A helical minibinder against a DUF2190 domain

A histidine sits on one of this target's strands, offering a ring to lean against and nitrogens for hydrogen bonding. Around it lie hydrophobic side chains, an aspartate and a lysine. The target is a DUF2190 domain-containing protein from Actinomycetes, possibly just one domain of it, and the binder is a helical protein of 69 residues.

Here is the target: MSNPTFSLGELTRKAGKPVEKFRLVKETEGKIEHAGAEDFPFGVITEAAAPQTGPEDNVLAHGLPEIVRVGTTQRVVNIATDDVITAGAVVYAAADGKVSDQGSIKVGIADRAVKNGLVRVHLFHPSIFAPTAGSPAPTPAEN

Here is the starting binder: SEVEERIKIYIKGAKAIVADAPPGQRKATKESLFNYFISMAKEMMSPKQFEEFKKRFEKRFERELAGMQ

The two are predicted to dock like this:
């Protein structure tokens, strides 16, 4: 049996708001929602989720899990876009967890041109643009 | 070829990103991007394609980004 490969850097989180698949997300108080154009994304999701807001919530809350896996490290992933994006273009965070070929927060590069509202993105690890002056975690001492 | 096309998109992206980086961060940004693209190409290509990619990409990356400090 080949050993199953779990995606490095996947975490689980509760949705704080309804989230759609193929969106960048941010973390607010331990829960996720779609990232905006000015947010450094916490990660990307490939499955939809919604919070449980009560026993009688509407169809948006029904039929969706509350917990979703979030990819937080480098990966190649489809992400929603409203733009025309060409292969090799720098890809930026945009509104509603989407991406754009314009913006202020670079998230990766396009692997190929957009198709059916999705662009395949080489999504950067967050550390690519912040070569560390210290440890990213509160640890004893950096060396 | 698939190898050449991937080299082209990675170089295009790398040049744009490094050119936009603060001058004091360009060397570190180049190193991070190089390692990232090698890692991604290794995952996306057959071993034979990856070996060809690695040899050609290393030379092309150095040549194309050499002046960006």
């Amino acid at each position: 049996m080949s050993n199953p490969t779990f995606s490095l850097g996947e975490l689980t989180r509760k949705a704080g708001k309804p989230v759609e698949k193929f969106r960048l997300v941010k973390e607010t108080e331990g829960k996720i929602e779609h990232a905006g154009a000015e947010d450094f994304p916490f990660g990307v999701i490939t499955e939809a989720a919604a919070p449980q807001t009560g026993p009688e919530d509407n169809v948006l809350a029904h039929g969706l899990p509350e917990i979703v896996r979030v990819g937080t490290t480098q990966r190649v992933v489809n992400i929603a876009t409203d733009d025309v994006i060409t292969a090799g273009a720098v890809v930026y965070a945009a509104a509603d967890g989407k991406v754009s070929d314009q913006g202020s927060i670079k998230v990766g590069i396009a692997d190929r041109a957009v198709k059916n509202g999705l662009v395949r993105v080489h999504l950067f690890h967050p550390s690519i643009f912040a070569p560390t002056a210290g440890s990213p975690a509160p640890t004893p001492a950096e060396n | 070829s698939e190898v050449e096309e991937r080299i082209k998109i990675y170089i295009k992206g790398a040049k744009a990103i490094v050119a936009d980086a603060p001058p004091g961060q360009r060397k570190a940004t180049k190193e991070s991007l190089f390692n990232y693209f090698i890692s991604m190409a290794k995952e996306m290509m057959s071993p034979k394609q990856f070996e060809e990619f690695k040899k050609r990409f290393e030379k092309r990356f150095e040549r194309e980004l050499a002046g960006m400090q």

Nobody has measured binding here, and every structure and outcome comes from a structure prediction model.

Our histidine is the target's H122. The binder's first helix runs past target A87, G88, D111 and K106, while its second covers Q74 to V76, F124 and I128. Both reach H122. Substitutions are always in the binder, and each variant is built on the best design so far, the incumbent.

We begin with I9Q, Y10V and M44L. In the first helix, I9 rests on target A87, G88 and D111, and Y10 touches I109 and hydrogen bonds to H122. In the second, M44 meets V76 and H122. Against the incumbent, this variant is predicted to be a far poorer binder. It finds no reliable placement, so we cannot read new contacts. Disturbing several interface residues at once may be too much, but we cannot single one out.

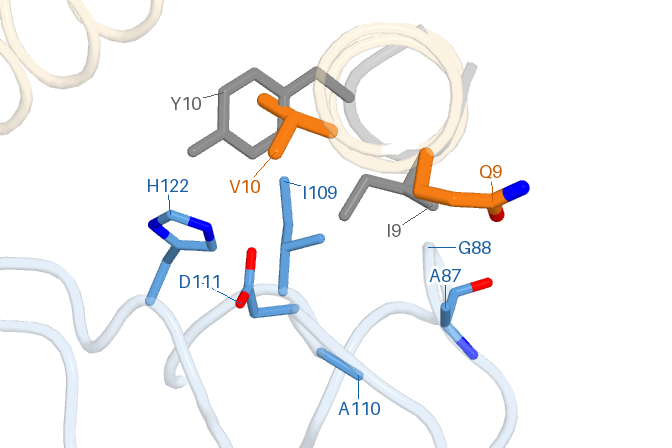
I9Q and Y10V near target A87, G88, I109, D111 and H122, with old side chains gray, new ones orange and target residues blue. The close-ups each come from a single predicted structure, whose polar contacts are dashed; the text follows the consensus of the predictions, so the two can differ.

Now take R6K with L33I. R6, in the first helix, forms a salt bridge with target D111 and a hydrogen bond to H122, but sits near the like charge of R120. L33, in the second, touches F124. The computed call on the pair is better. The binder shifts: K6 keeps the salt bridge, I33 meets I128, and binder Y10 gains a hydrogen bond to D111. Lysine may supply the useful charge with less repulsion from R120, though this variant cannot divide the credit. Both substitutions carry forward.

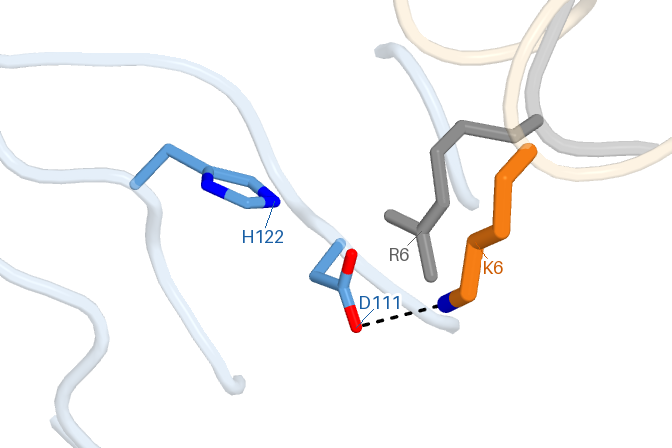
R6K beside target D111 and H122.

Next come K6R and E43P. K6 pairs with target D111, and E43, late in the second helix, currently touches the target's F6. In the model, the combination seems to hurt binding badly. The pose moves, R6 lies against H122 without the salt bridge, and P43 makes no lasting contact. Proline lacks the backbone hydrogen a helix needs, which may add to the damage.

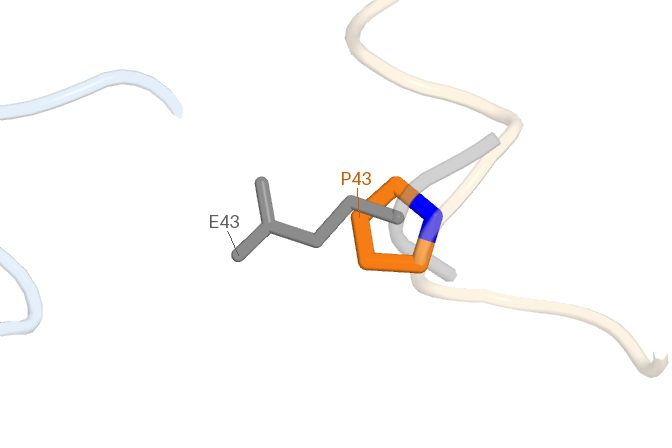
E43P, with the old binder laid onto the new pose and no target residue close enough to draw.

What about K6R alone, again replacing the partner of target D111? Relative to the incumbent, it probably binds worse, according to the prediction. R6 again settles against H122, and both the salt bridge and binder Y10's hydrogen bond to D111 disappear. So lysine appears better suited to this spot, and the larger loss a moment ago plausibly owes something to the proline.

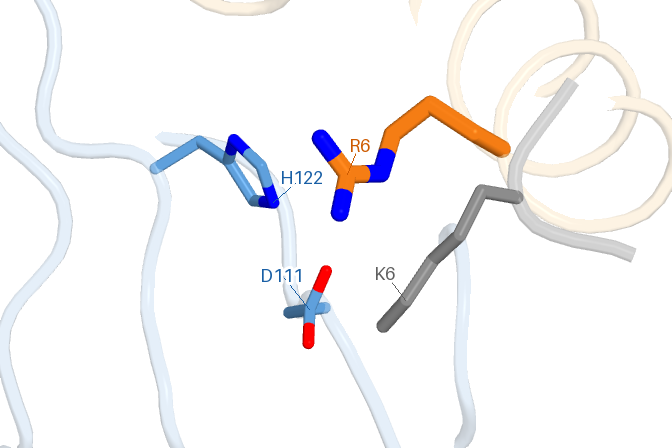
K6R beside target D111 and H122.

Y36F removes a single hydroxyl from the middle of the second helix. The tyrosine touches target Q74, H122 and F124, and hydrogen bonds to H122. The substitution is predicted to leave us with a far better binder. The pose adjusts, and F36 keeps those neighbors while adding L123 and I128. Binder I17 now reaches V90 and K106, and T29 reaches F129, although Y10 loses its bond to D111. A buried hydroxyl needs a well-placed partner, and dropping it may let the ring settle more snugly. F36 joins the incumbent.

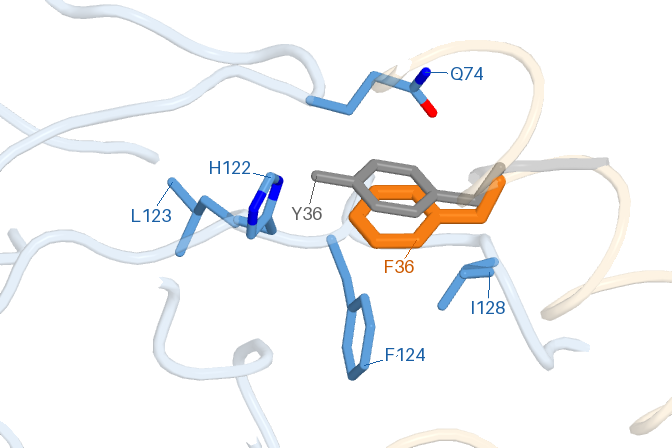
Y36F among target Q74, H122, L123, F124 and I128, with the old binder laid onto the new pose.

We turn to S32A and K42R, both in the second helix. S32 hydrogen bonds to the backbone of target I128 and touches F129, while K42 has no regular partner. The predicted call is no real difference, so the incumbent stays. A32 lies against I128 and F129, and R42 remains free. Perhaps a little hydrophobic contact compensates for the lost hydrogen bond.

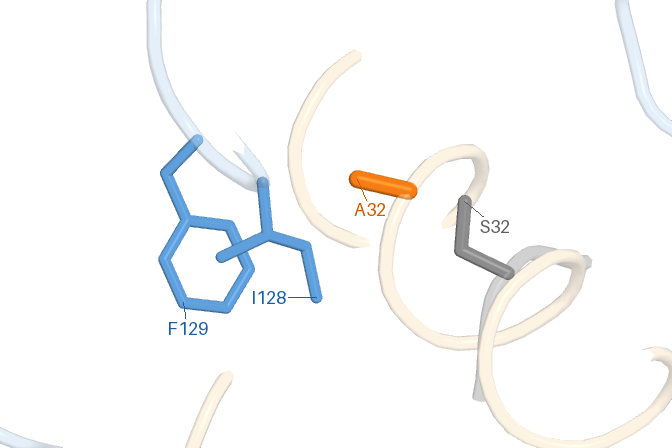
S32A beside target I128 and F129.

S32D puts an acid in place of that same serine, beside target I128 and F129. The computed verdict is that it seems to hurt binding greatly. D32 only grazes I128, the binder shifts, and its D20 loses a salt bridge to target K106. Serine and alanine are small and neutral, whereas a carboxylate probably sits badly against this greasy loop and cannot donate a hydrogen bond to its backbone.

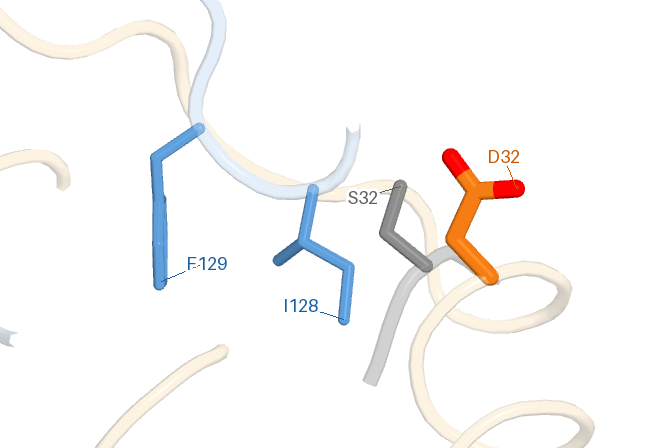
S32D beside target I128 and F129.

Consider D20W with M40V. D20, at the end of the first helix, makes that salt bridge to K106. M40, in the second, stretches across target Q74, R75, V76 and H122. The prediction is that this variant probably binds far worse than the incumbent. No dependable pose emerges. Losing the charge pair or shortening the methionine could each be responsible.

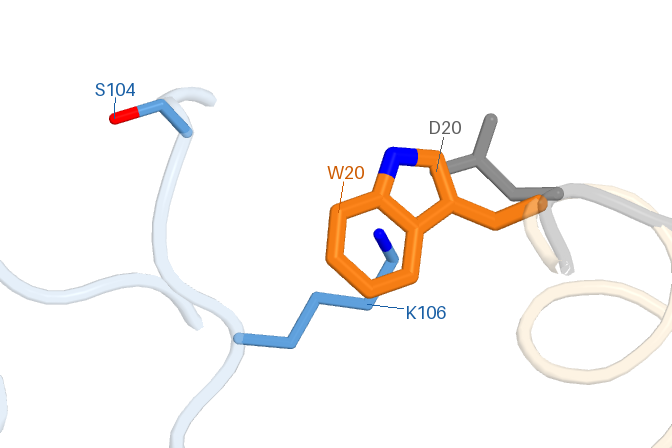
D20W near target S104 and K106, with the variant laid onto the earlier design's pose.

Our next variant carries E31R, M40E and K42R, all in the second helix. Only M40, spanning target Q74 to V76 and H122, has steady contacts. Together they are predicted to make a much poorer binder. E40 hydrogen bonds to H122 but gives up the methionine's packing, and neither arginine engages the target. That makes position 40 the natural suspect.

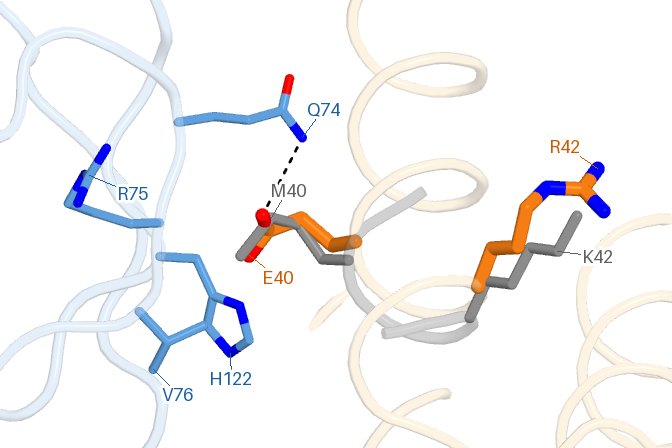
M40E and K42R, with target Q74, R75, V76 and H122.

F36W enlarges the ring nestled among target Q74, H122, L123, F124 and I128. The computed call is far worse. W36 hydrogen bonds to Q74 and still touches F124 and I128, but leaves H122 and L123. Binder T29 and S32 also lose their hold on the target's I128 and F129 loop. The indole appears too bulky to sit where phenylalanine does.

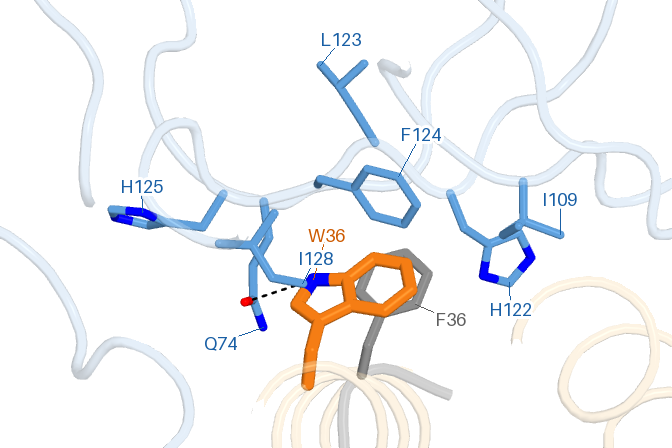
F36W among target Q74, H122, L123, F124 and I128.

Now we have I17V, E31P and E58M. I17, in the first helix, touches target V90, K106, I109, F124 and F129. E31 and the third helix's E58 have no persistent partners. In the model, this set seems to hurt binding. V17 retains only F129, and the other two stay clear of the target. Valine may be too short for this hollow, although a proline inside the second helix could also contribute.

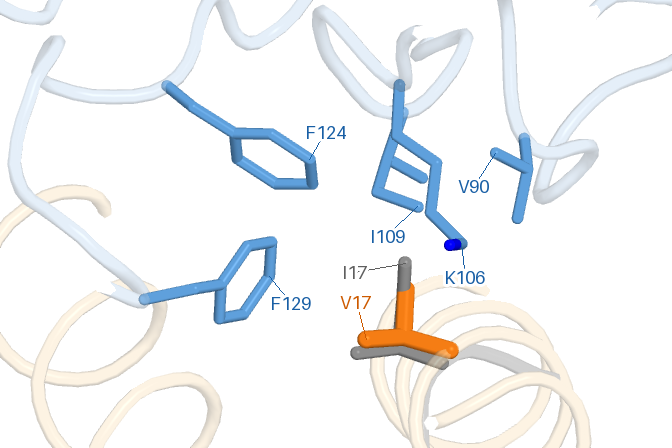
I17V among target V90, K106, I109, F124 and F129.

M40E by itself replaces the methionine lying across target Q74, R75, V76 and H122. By prediction, it probably binds far worse than the incumbent. E40 touches and hydrogen bonds to H122, but abandons Q74 through V76. This substitution is therefore enough to account for the earlier loss with the arginines. One hydrogen bond apparently cannot repay lost packing and the cost of partly burying a charge.

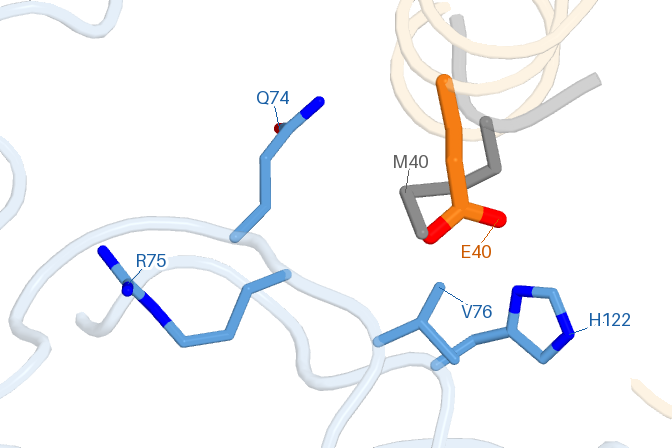
M40E beside target Q74, R75, V76 and H122.

Then we have F36R, F37W and E58P. F36 occupies the pocket between target H122 and F124, its neighbor F37 touches I109, and E58 is away from the interface. These are predicted to leave a far poorer binder. The model cannot place it with confidence. A charge in the pocket, extra bulk next door and a helical proline are all plausible causes.

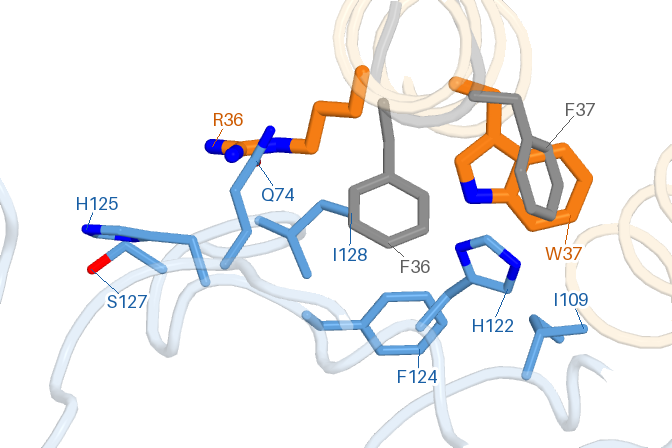
F36R and F37W near target Q74, I109, H122, F124 and I128, with the variant laid onto the earlier design's pose.

K42R alone exchanges a second-helix lysine that has no regular target partner. The computed call is essentially no difference, and we keep the incumbent. The arginine finds no partner either, as we might expect for a like-for-like swap outside the interface.

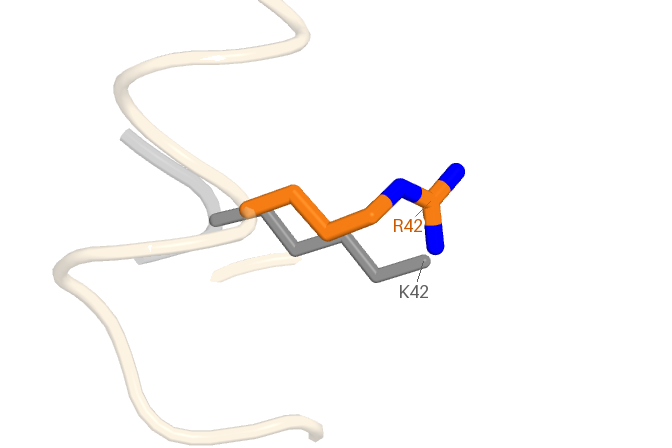
K42R, with no target residue close enough to draw.

Take G13W, F34K and F36Q. G13, in the first helix, brushes target G88, V90 and I109. F34 makes no steady target contact, and F36 fills the pocket beside H122. The modelled combination seems to hurt binding severely. No trustworthy pose remains. Tryptophan may not fit where glycine lets the helix approach, lysine may disrupt the binder's own packing, and glutamine removes the pocket's ring. We cannot separate these effects.

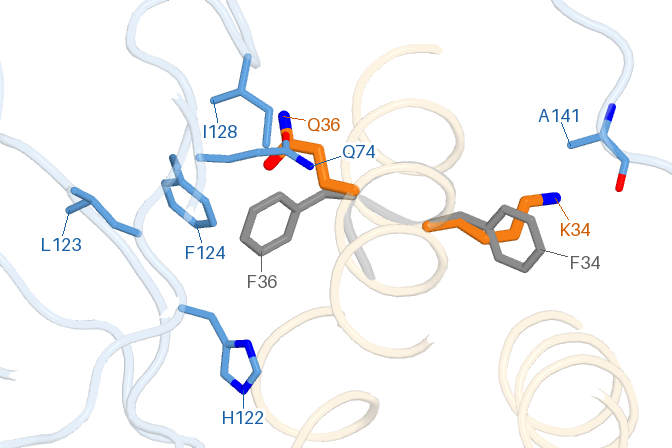
F36Q and F34K, with target Q74, H122, L123, F124 and I128, and the variant laid onto the earlier design's pose.

F61M changes a third-helix residue that stays off the target. Relative to the incumbent, the model says it probably binds about the same, and it is not retained. M61 also stays off the target, and one sizeable hydrophobic side chain presumably stands in for the other.

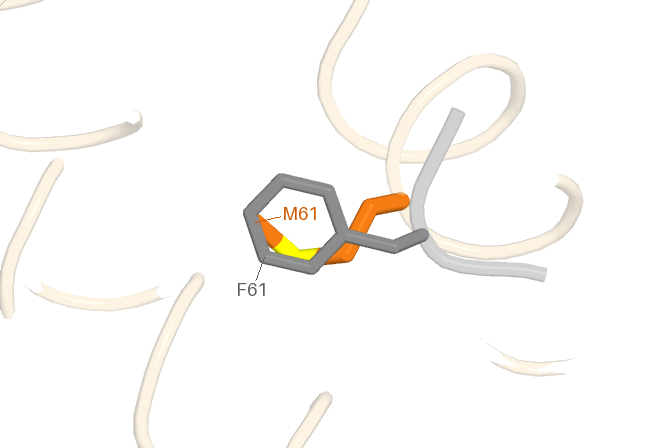
F61M, with no target residue close enough to draw.

Next are I33L, K42R and E43M, all in the second helix. In the present pose I33 touches target F124, while K42 and E43 have no steady partners. The trio is predicted to give a better binder. L33 reaches both F124 and F129, M43 skims R75 and V76, and R42 remains free. Binder K6 also gains contact with H122, and I9 with D111. Since K42R alone made little difference, the gain probably comes from hydrophobic contact at 33, 43 or both. All three carry forward.

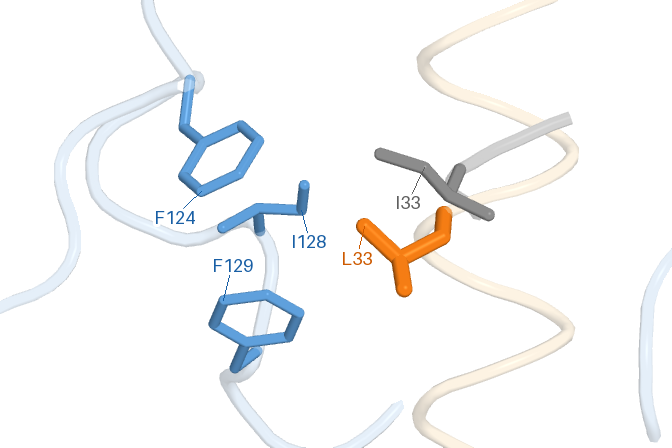
I33L beside target F124, I128 and F129.

Now consider E31V, F34L and M40V. The first two positions lack regular target contacts, while M40 still covers Q74 to V76 and H122. The predicted call is far worse. V40 touches only H122, and the other two remain unengaged. This echoes the glutamate's retreat from the same stretch and suggests that methionine's reach matters, though valine is never tested alone.

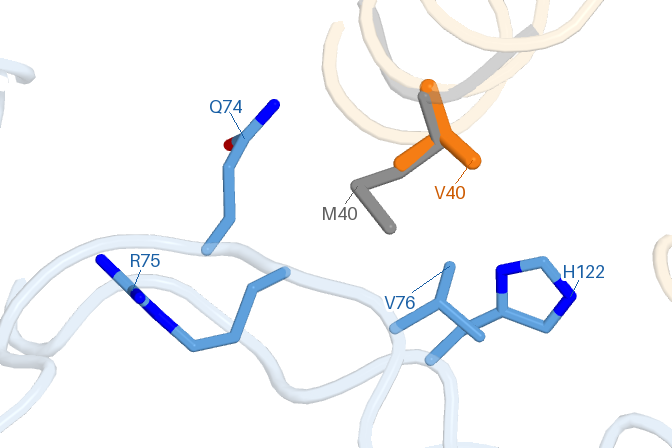
M40V beside target Q74, R75, V76 and H122.

We come to K6L, F37Y and M44A. K6 pairs with target D111 and touches H122, F37 rests on I109, and M44 meets V76 and H122. In the prediction, these seem to hurt binding. L6 has no salt bridge and only brushes H122, Y37 keeps I109, and A44 falls out of contact. The lost charge pair and the lost methionine packing are the likeliest explanations.

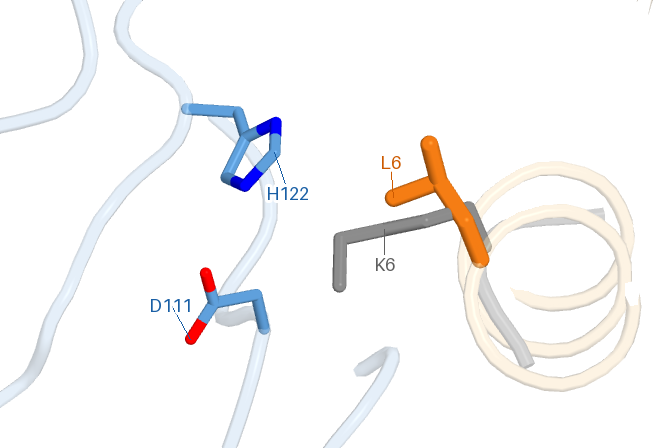
K6L beside target D111 and H122.

The best design overall is thus the variant that introduced I33L, K42R and E43M. It differs from the start by R6K, Y36F, K42R and E43M, with position 33 back at leucine. It is predicted to bind far better than the start, with a confidently modelled interface.

Here is its sequence: SEVEEKIKIYIKGAKAIVADAPPGQRKATKESLFNFFISMARMMMSPKQFEEFKKRFEKRFERELAGMQ

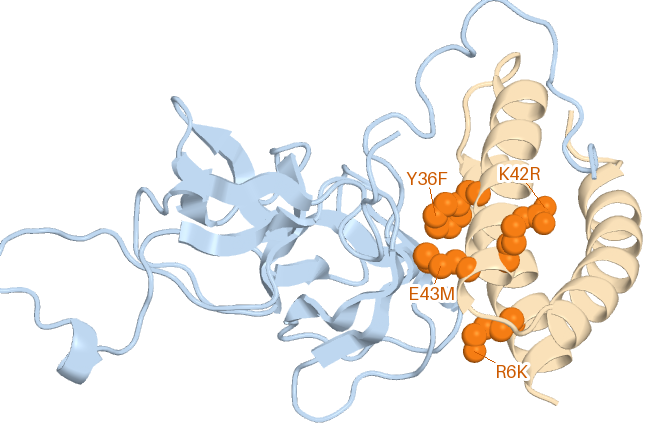
The final complex, with the target pale blue, the binder pale orange and side chains that differ from the start as orange spheres.

So what does this target want? The predictions favor a hydrophobic center around its H122 and F124. The clearest preference is for phenylalanine at binder position 36, ahead of tyrosine or tryptophan. Position 40 favors a long, flexible, uncharged side chain, with methionine reaching from H122 across Q74 to V76. Position 32 does well with a small neutral residue against I128 and F129. Toward the edge, lysine at 6 is preferred to arginine as the partner for D111.

Other contacts look worth keeping, though the evidence comes from combined substitutions. Binder I17, L33, F37 and M44 extend the hydrophobic surface, I9 and G13 lie close to target G88, Y10 hydrogen bonds to H122, and D20 pairs with K106. Conservative swaps at 42 and 61 appear to matter little.

The predictions argue against acids at 32 or 40, extra bulk at 36 and, less directly, shortened hydrophobic contacts or prolines within helices. At the center of this site, they favor a close nonpolar fit over an extra hydrogen bond.